Scientist: The target is a bacterial 7-carboxy-7-deazaguanine synthase: MNKVKVKEIFASIQGEGPYVGYKQLFVRFCNCNLKCNYCDTEFSSNSDFIEICPNELAQKVNEYKNVHSVSLTGGEPLLSVEFLRDFLPLVNKRIYLETNATLSDKFLEIKQYVNIVSADIKLESATGIKNSYKFHDKFFDACRGIETFAKIVFNSKITDDEISKCCELGKKYGIELILQPEMVEDKMSISPDFCAQILDKFLKNYEKVRLIPQVHKFLDVR

The starting minibinder is: MRRRFDPDSDRALAAQIARALLEQYPDEDDDYLEELFIDYLQSEGFSDDDIERFAALLREYRRR

Co-folded model of the target and the binder:
Amino acid sequence: MNKVKVKEIFASIQGEGPYVGYKQLFVRFCNCNLKCNYCDTEFSSNSDFIEICPNELAQKVNEYKNVHSVSLTGGEPLLSVEFLRDFLPLVNKRIYLETNATLSDKFLEIKQYVNIVSADIKLESATGIKNSYKFHDKFFDACRGIETFAKIVFNSKITDDEISKCCELGKKYGIELILQPEMVEDKMSISPDFCAQILDKFLKNYEKVRLIPQVHKFLDVR
Amino acid sequence: MRRRFDPDSDRALAAQIARALLEQYPDEDDDYLEELFIDYLQSEGFSDDDIERFAALLREYRRR
Repeated sequence: MNKVKVKEIFASIQGEGPYVGYKQLFVRFCNCNLKCNYCDTEFSSNSDFIEICPNELAQKVNEYKNVHSVSLTGGEPLLSVEFLRDFLPLVNKRIYLETNATLSDKFLEIKQYVNIVSADIKLESATGIKNSYKFHDKFFDACRGIETFAKIVFNSKITDDEISKCCELGKKYGIELILQPEMVEDKMSISPDFCAQILDKFLKNYEKVRLIPQVHKFLDVR
Repeated sequence: MRRRFDPDSDRALAAQIARALLEQYPDEDDDYLEELFIDYLQSEGFSDDDIERFAALLREYRRR
């Protein structure tokens, strides 16, 4: 059976990236280890998610009005590519895909339905996990012809090598880089002066760079 | 009230991720894939203990 776990479906104002301020319908996939003891297509106080088939999710999504796009988010949506192949053709809205940008072959299976790609590039200085960047290279090559931008969360530990590698990827594929200062307890973890310095370092290597902090804390009452 | 732990579901999700990475990158070096695998597990909310338990899954699946 082609079902997926969905944690949330809600309309809200996008607070990250260059689409800040657009109203989107968020579909948050749940790849977590939670159990659901009920087969239920409606959210309730007794469940943390719903299990839903493509037709049913499309029906729920298509009922929303006055949103710019459907944002596919949560865990990694491309892990559910078989579901997405059946679901996305039924959606009557623009598709905005939020992804860690590493599963290029799975993206190619659904590329024809995707209007906007928001790609996360994770820095070792921010996560503690090495990033070879080669996986993103294959992913951005797959994204040719689709509006794509990269979000890069950074803190005070960001290195010149990381800046150079991100700029090389942006330059190679003409992708805008959106620098997002790390937030700790609803505050930026770094000073505005440092943010300006990092922006200048990126701009020395590549012109399509903007700094856009998370703004949904000021806009989204949820 | 919410339950985050289910060892059978956690292993199944970790295995799904490992298989997806190996399918996508069949010739990639295990060290690089393991780092990407750990990143996926962190992003899915796995605890450090669970990540430590599952870290070898990717190499186990490569050998078979």

Colleague: Every structure and outcome here comes from computed predictions and comparisons between them, not from measurement.

Scientist: The first round is D10S, in the binder's first helix, where Asp10 has no steady target contact. What happens?

Colleague: Computed binding hardly moves, so we keep the starting design. Ser10 grazes target Leu34, and binder Phe5 now rests against that leucine, apparently to little effect.

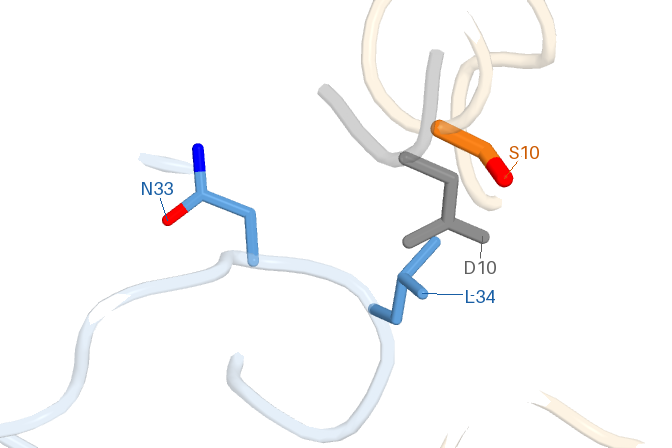
D10S near target Asn33 and Leu34, with the old side chain gray, the new one orange and target residues blue. Only one of the repeated predictions is pictured each time, with dashes for its possible hydrogen bonds; the text goes by what most predictions agree on, which may be fewer bonds.

Scientist: What about R3I? The binder's loop residue Arg3 also lacks a steady partner.

Colleague: Computed binding drops sharply, and the model can no longer place the binder reliably. The contacts don't explain why.

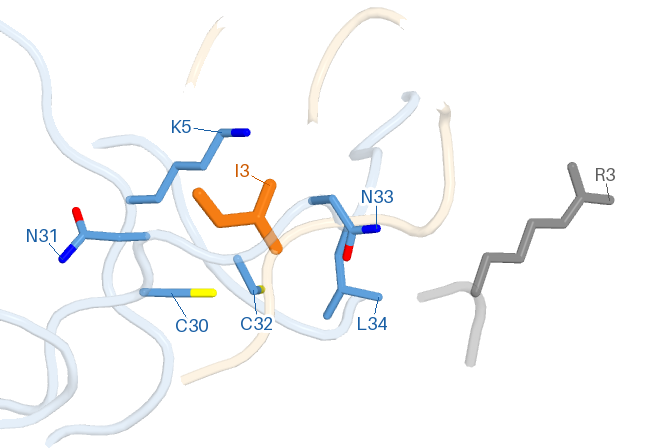
R3I, overlaid on the earlier pose, near target Asn31, Asn33 and Leu34.

Scientist: And E35D? Glu35, in the binder's second helix, lies against target Lys130.

Colleague: That is expected to help, and it becomes the best design so far. Asp35 only brushes target Ile129 and Lys130. A shorter acid may fit more easily here while keeping its charge near the lysine, though no new contact accounts for the gain.

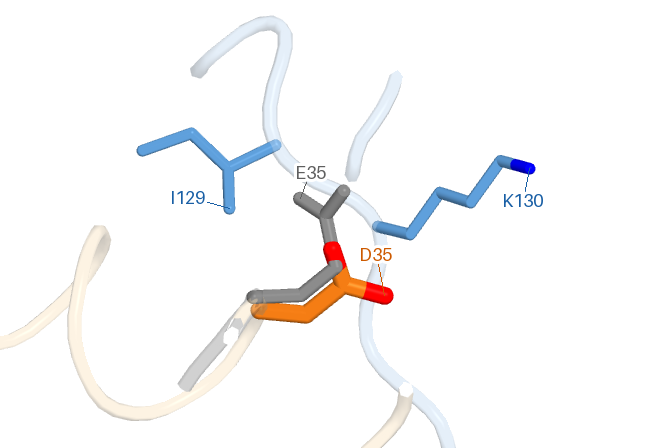
E35D beside target Ile129 and Lys130.

Scientist: Building on that, Q24R? Gln24, in the first helix, touches target Leu103 and Asp105, and hydrogen-bonds to Ser104's side chain and the backbone of Ser104 and Asp105.

Colleague: It is far less likely to bind, by the model, and has no dependable placement. Arginine may be too long for this spot, and its charge may repel target Lys106.

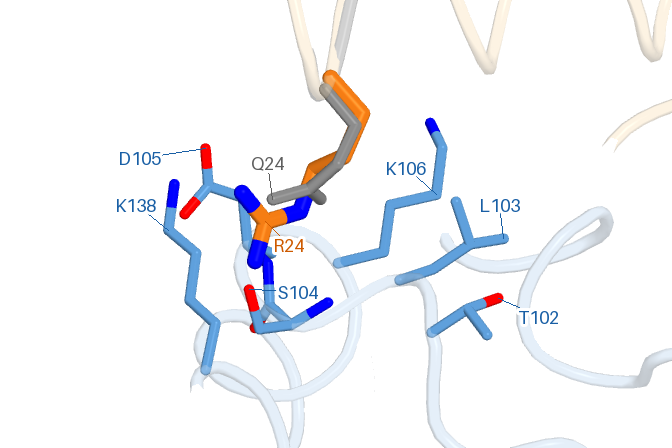
Q24R, overlaid on the earlier pose, near target Ser104, Asp105 and Lys106.

Scientist: What does Q24D do to those same glutamine contacts?

Colleague: It is predicted to be harmless but no help, so Gln24 stays. Asp24 hydrogen-bonds to the target backbone from Ser104 to Lys106 and forms a salt bridge with Lys106. It also sits near the negative target Asp105, which may offset that attraction.

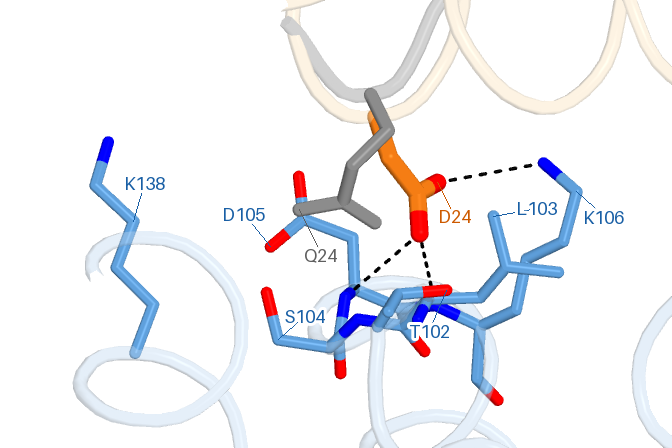
Q24D beside target Ser104, Asp105 and Lys106.

Scientist: Next is Y40M, in the second helix. Tyr40 leans on target Glu76, Asn100 and Leu103 and hydrogen-bonds to Asn100 and Thr102.

Colleague: Computed binding goes down, so we keep tyrosine. Met40 touches target Glu76 and Leu79 but has no hydroxyl for those hydrogen bonds, and binder Glu23 loses its salt bridge to target Lys106. Either loss could matter in this design.

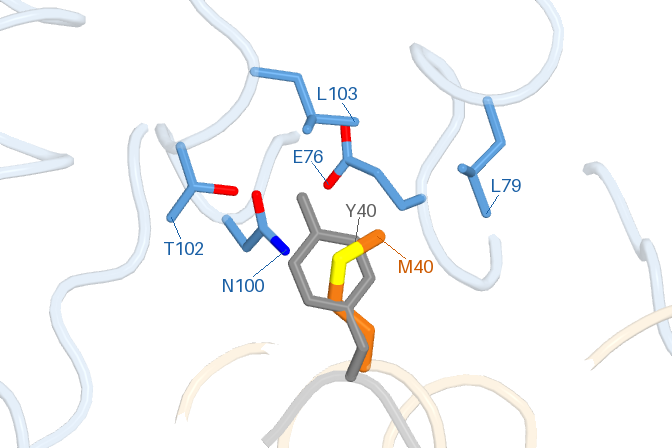
Y40M among target Glu76, Leu79, Asn100 and Thr102.

Scientist: How about S9Q/Q24D/D39S? Ser9 touches target Asn33, Gln24 holds target Leu103 through Asp105, and Asp39 pairs with target Lys122 and touches Ile129.

Colleague: The combination is expected to hurt and is dropped. Gln9 meets target Leu34, Asp24 pairs with target Lys106, and Ser39 hydrogen-bonds to target Lys130's backbone. The binder shifts, and its Tyr40 loses the bond to target Thr102. Removing Asp39's salt bridge is a plausible cause, but it isn't isolated.

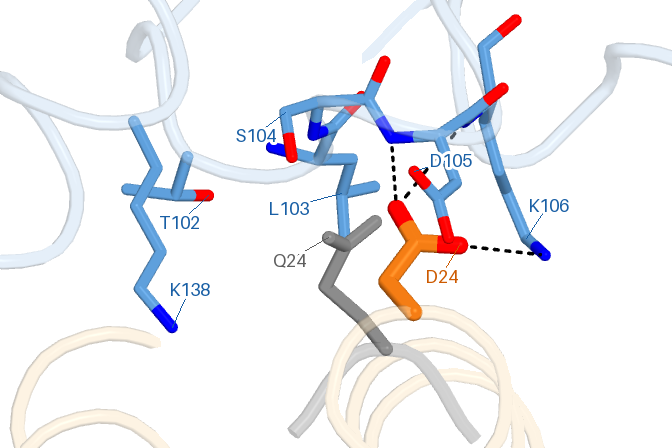
The Q24D part of this round, near target Ser104, Asp105 and Lys106.

Scientist: And Q24V/Y25Q/Y32F? Besides Gln24's contacts, this involves the loop's Tyr25, against target Thr102 and Phe135, and the second helix's Tyr32, against target Ser132, Lys134 and Phe135.

Colleague: It is predicted to be very harmful, leaving no convincing complex. Valine cannot make side-chain hydrogen bonds, and Gln25 lacks an aromatic ring, but the blame can't be divided among the three mutations.

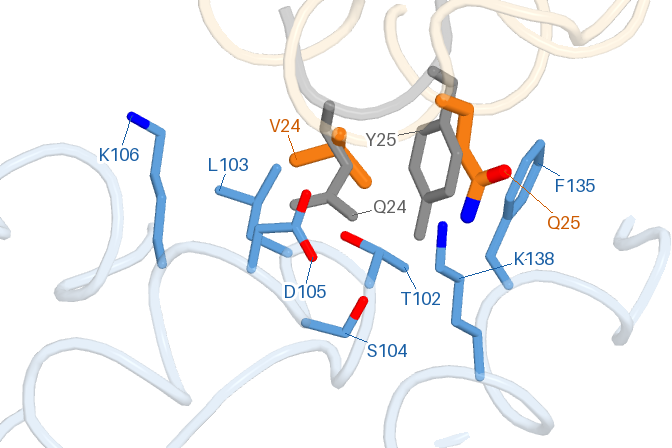
Q24V/Y25Q, overlaid on the earlier pose, near target Thr102, Ser104 and Phe135.

Scientist: What of Q24D/Y32D/F54Y? Gln24 and Tyr32 have those same partners, while Phe54, in the third helix, has no steady one.

Colleague: Computed binding goes up, making this the best design so far. Asp24 again grips the target backbone and Lys106, Asp32 forms a salt bridge with target Lys134 while touching Phe135, and binder Tyr25 gains a hydrogen bond to target Ser104. Tyr54 stays out of contact. Matching acids to lysines probably helps, but Q24D alone was neutral, and no single mutation can take the credit.

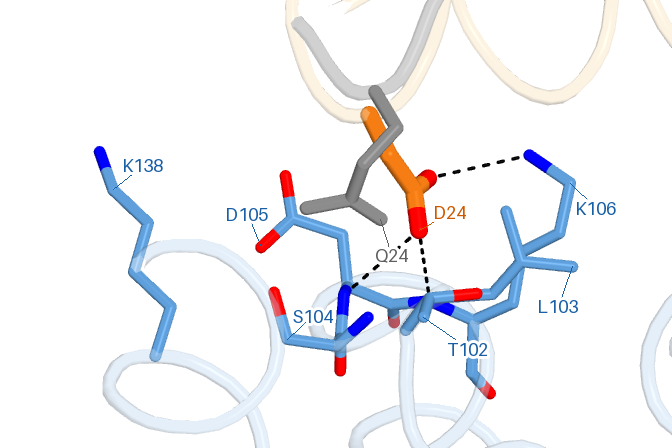
Q24D with target Leu103, Ser104, Asp105 and Lys106.

Scientist: On this new design, what does Y40M do? Tyr40 has the same partners, including its bonds to target Asn100 and Thr102.

Colleague: This time it is predicted to be harmless, though it isn't adopted. Met40 touches only target Glu76, whose backbone gains a hydrogen bond from binder Glu44. That may compensate, so tyrosine's value seems to depend on its surroundings.

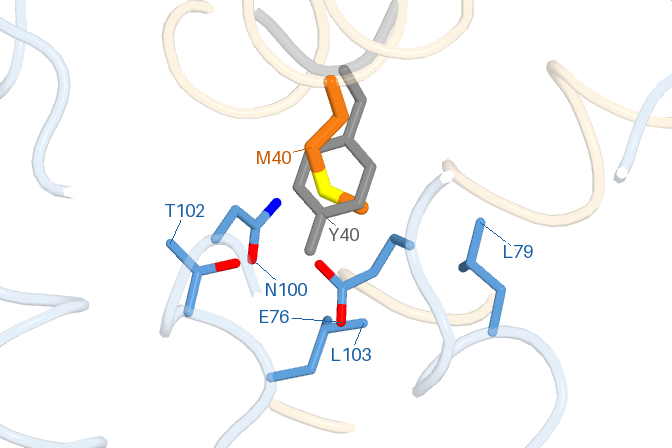
Y40M near target Glu76, Asn100, Thr102 and Leu103.

Scientist: Then D24Q/Y25I/L36I? Asp24 holds target Leu103 through Lys106. Tyr25 and Leu36 both rest on target Thr102 and Phe135, with the tyrosine also reaching Ser104 and Lys138.

Colleague: Computed binding falls steeply, with no trustworthy placement. Glutamine served at position 24 earlier, so I suspect the isoleucines, which branch near the backbone and may fit poorly around target Phe135. Neither is tested alone.

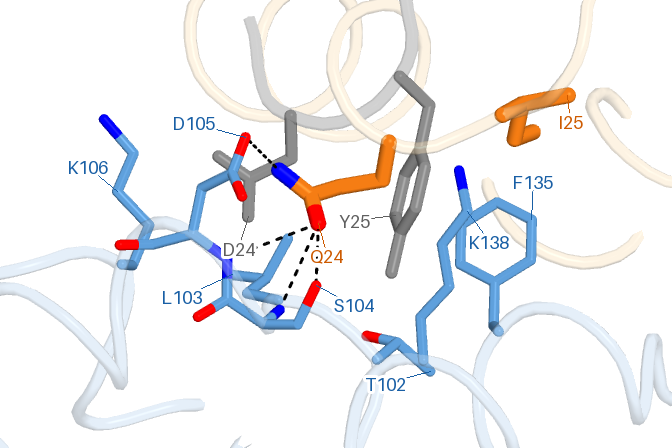
D24Q/Y25I near target Thr102, Lys106 and Phe135.

Scientist: How does R4G/Q42M/E52D fare? Of the old residues, only Gln42 has a steady contact, with target Ile129.

Colleague: It is about as likely to bind, by the model, and isn't kept. The binder shifts, but Met42 still lies against target Ile129, suggesting that either long side chain can supply that contact.

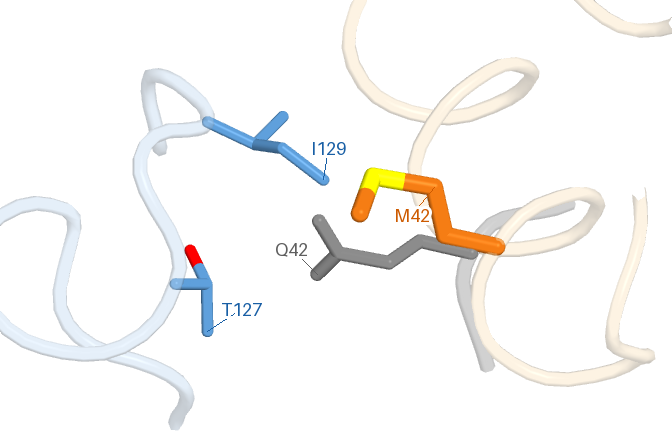
Q42M beside target Thr127 and Ile129.

Scientist: And I17K? Ile17, in the first helix, just grazes target Leu79.

Colleague: That is expected to hurt badly, and the model finds no reliable arrangement. Lysine may bring a charge into a greasy spot or disturb the binder's own packing.

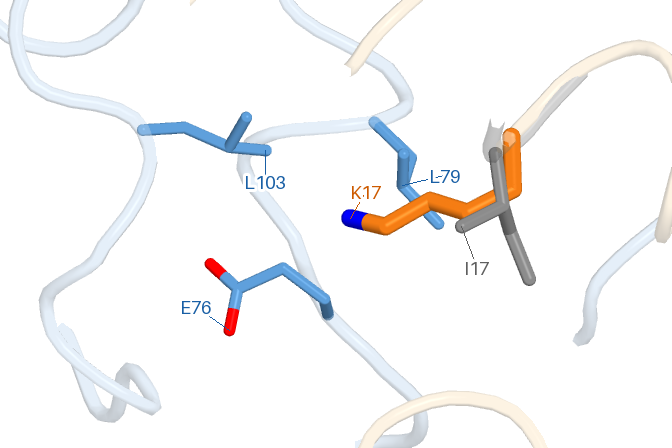
I17K, overlaid on the earlier pose, near target Glu76, Leu79 and Leu103.

Scientist: What about A20R/D24P/E28N? Ala20 brushes target Leu79, Leu103 and Lys106, Asp24 has its backbone bonds and salt bridge, and Glu28 pairs with target Lys134 and touches Phe135.

Colleague: The model makes this far less likely to bind and cannot settle on a placement. Arginine could crowd the interface, proline could distort the helix, and two acids that paired with lysines are gone. Any of these might contribute.

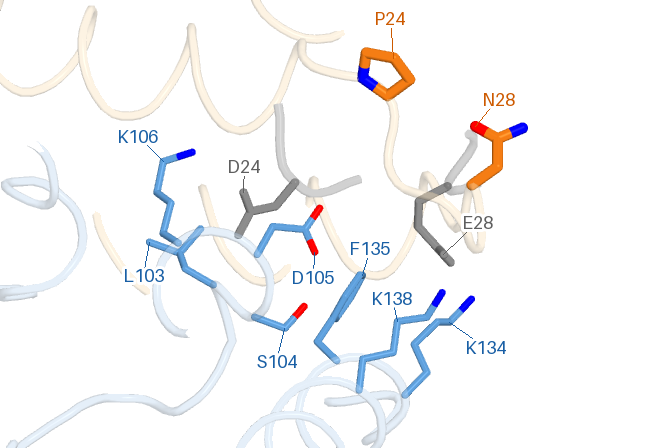
D24P/E28N, overlaid on the earlier pose, near target Lys106, Lys134 and Phe135.

Scientist: Next, R4G/S9Q/L13F? Arg4 has no steady partner, Ser9 touches target Asn33, and Leu13 touches target Asn31 and Asn33.

Colleague: Computed binding stays level, so nothing is carried forward. Gln9 still meets target Asn33, while Phe13 reaches target Asn31 and Leu79. This edge seems to have room for larger side chains without rewarding them.

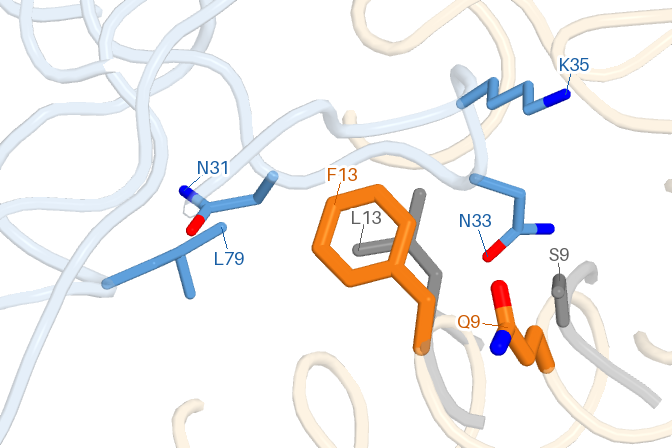
S9Q/L13F near target Asn31, Asn33 and Leu79.

Scientist: And R3E? In the best design so far, Arg3 lightly contacts target Leu34.

Colleague: It is expected to make little difference, and Arg3 stays. Glu3 has no steady contact, and binder Ser9 loses target Asn33. Since reversing the charge is tolerated here, lost positive charge is an unlikely explanation for R3I.

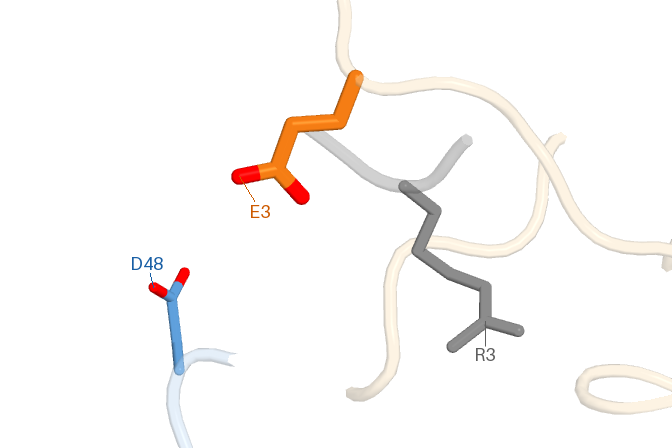
R3E near target Asp48, with the old binder overlaid on the new pose.

Scientist: Which design comes out best overall?

Colleague: The one carrying Q24D/Y32D/E35D/F54Y. By the model, it is far more likely to bind than the start, and its interface is confidently predicted: MRRRFDPDSDRALAAQIARALLEDYPDEDDDDLEDLFIDYLQSEGFSDDDIERYAALLREYRRR

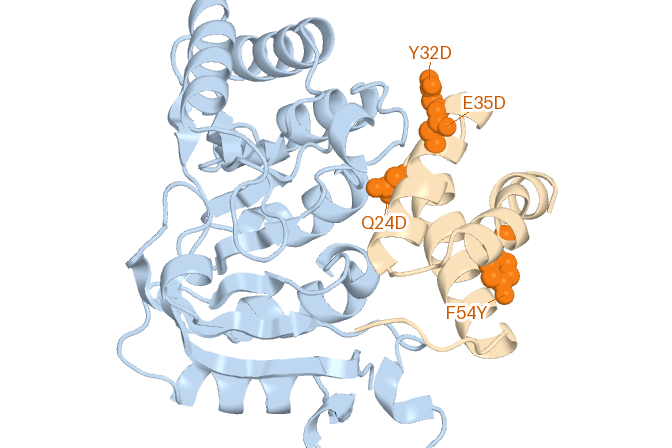
The final complex, with the target pale blue, the binder pale orange and the Q24D/Y32D/E35D/F54Y side chains as orange spheres.

Scientist: So what does this target want from a binder?

Colleague: The predictions favor acids facing its lysines: binder Glu23 and Asp24 at target Lys106, Glu28 and Asp32 at target Lys134, and Asp39 at target Lys122. Position 24 suits aspartate or glutamine, which can hydrogen-bond to the target backbone, and position 35 prefers aspartate to glutamate.

They also favor aromatic and greasy packing, with binder Tyr25, Leu33 and Leu36 around target Phe135, and Ile38 against target Ile129. Tyrosine is the safer choice at 40, where it bonds to target Asn100 and Thr102.

They argue against lysine at binder position 17, arginine at 24 and, for unclear reasons, isoleucine at 3. Replacing Tyr25 or Asp39, or putting proline at 24, also looks risky, though that evidence comes only from combined mutations.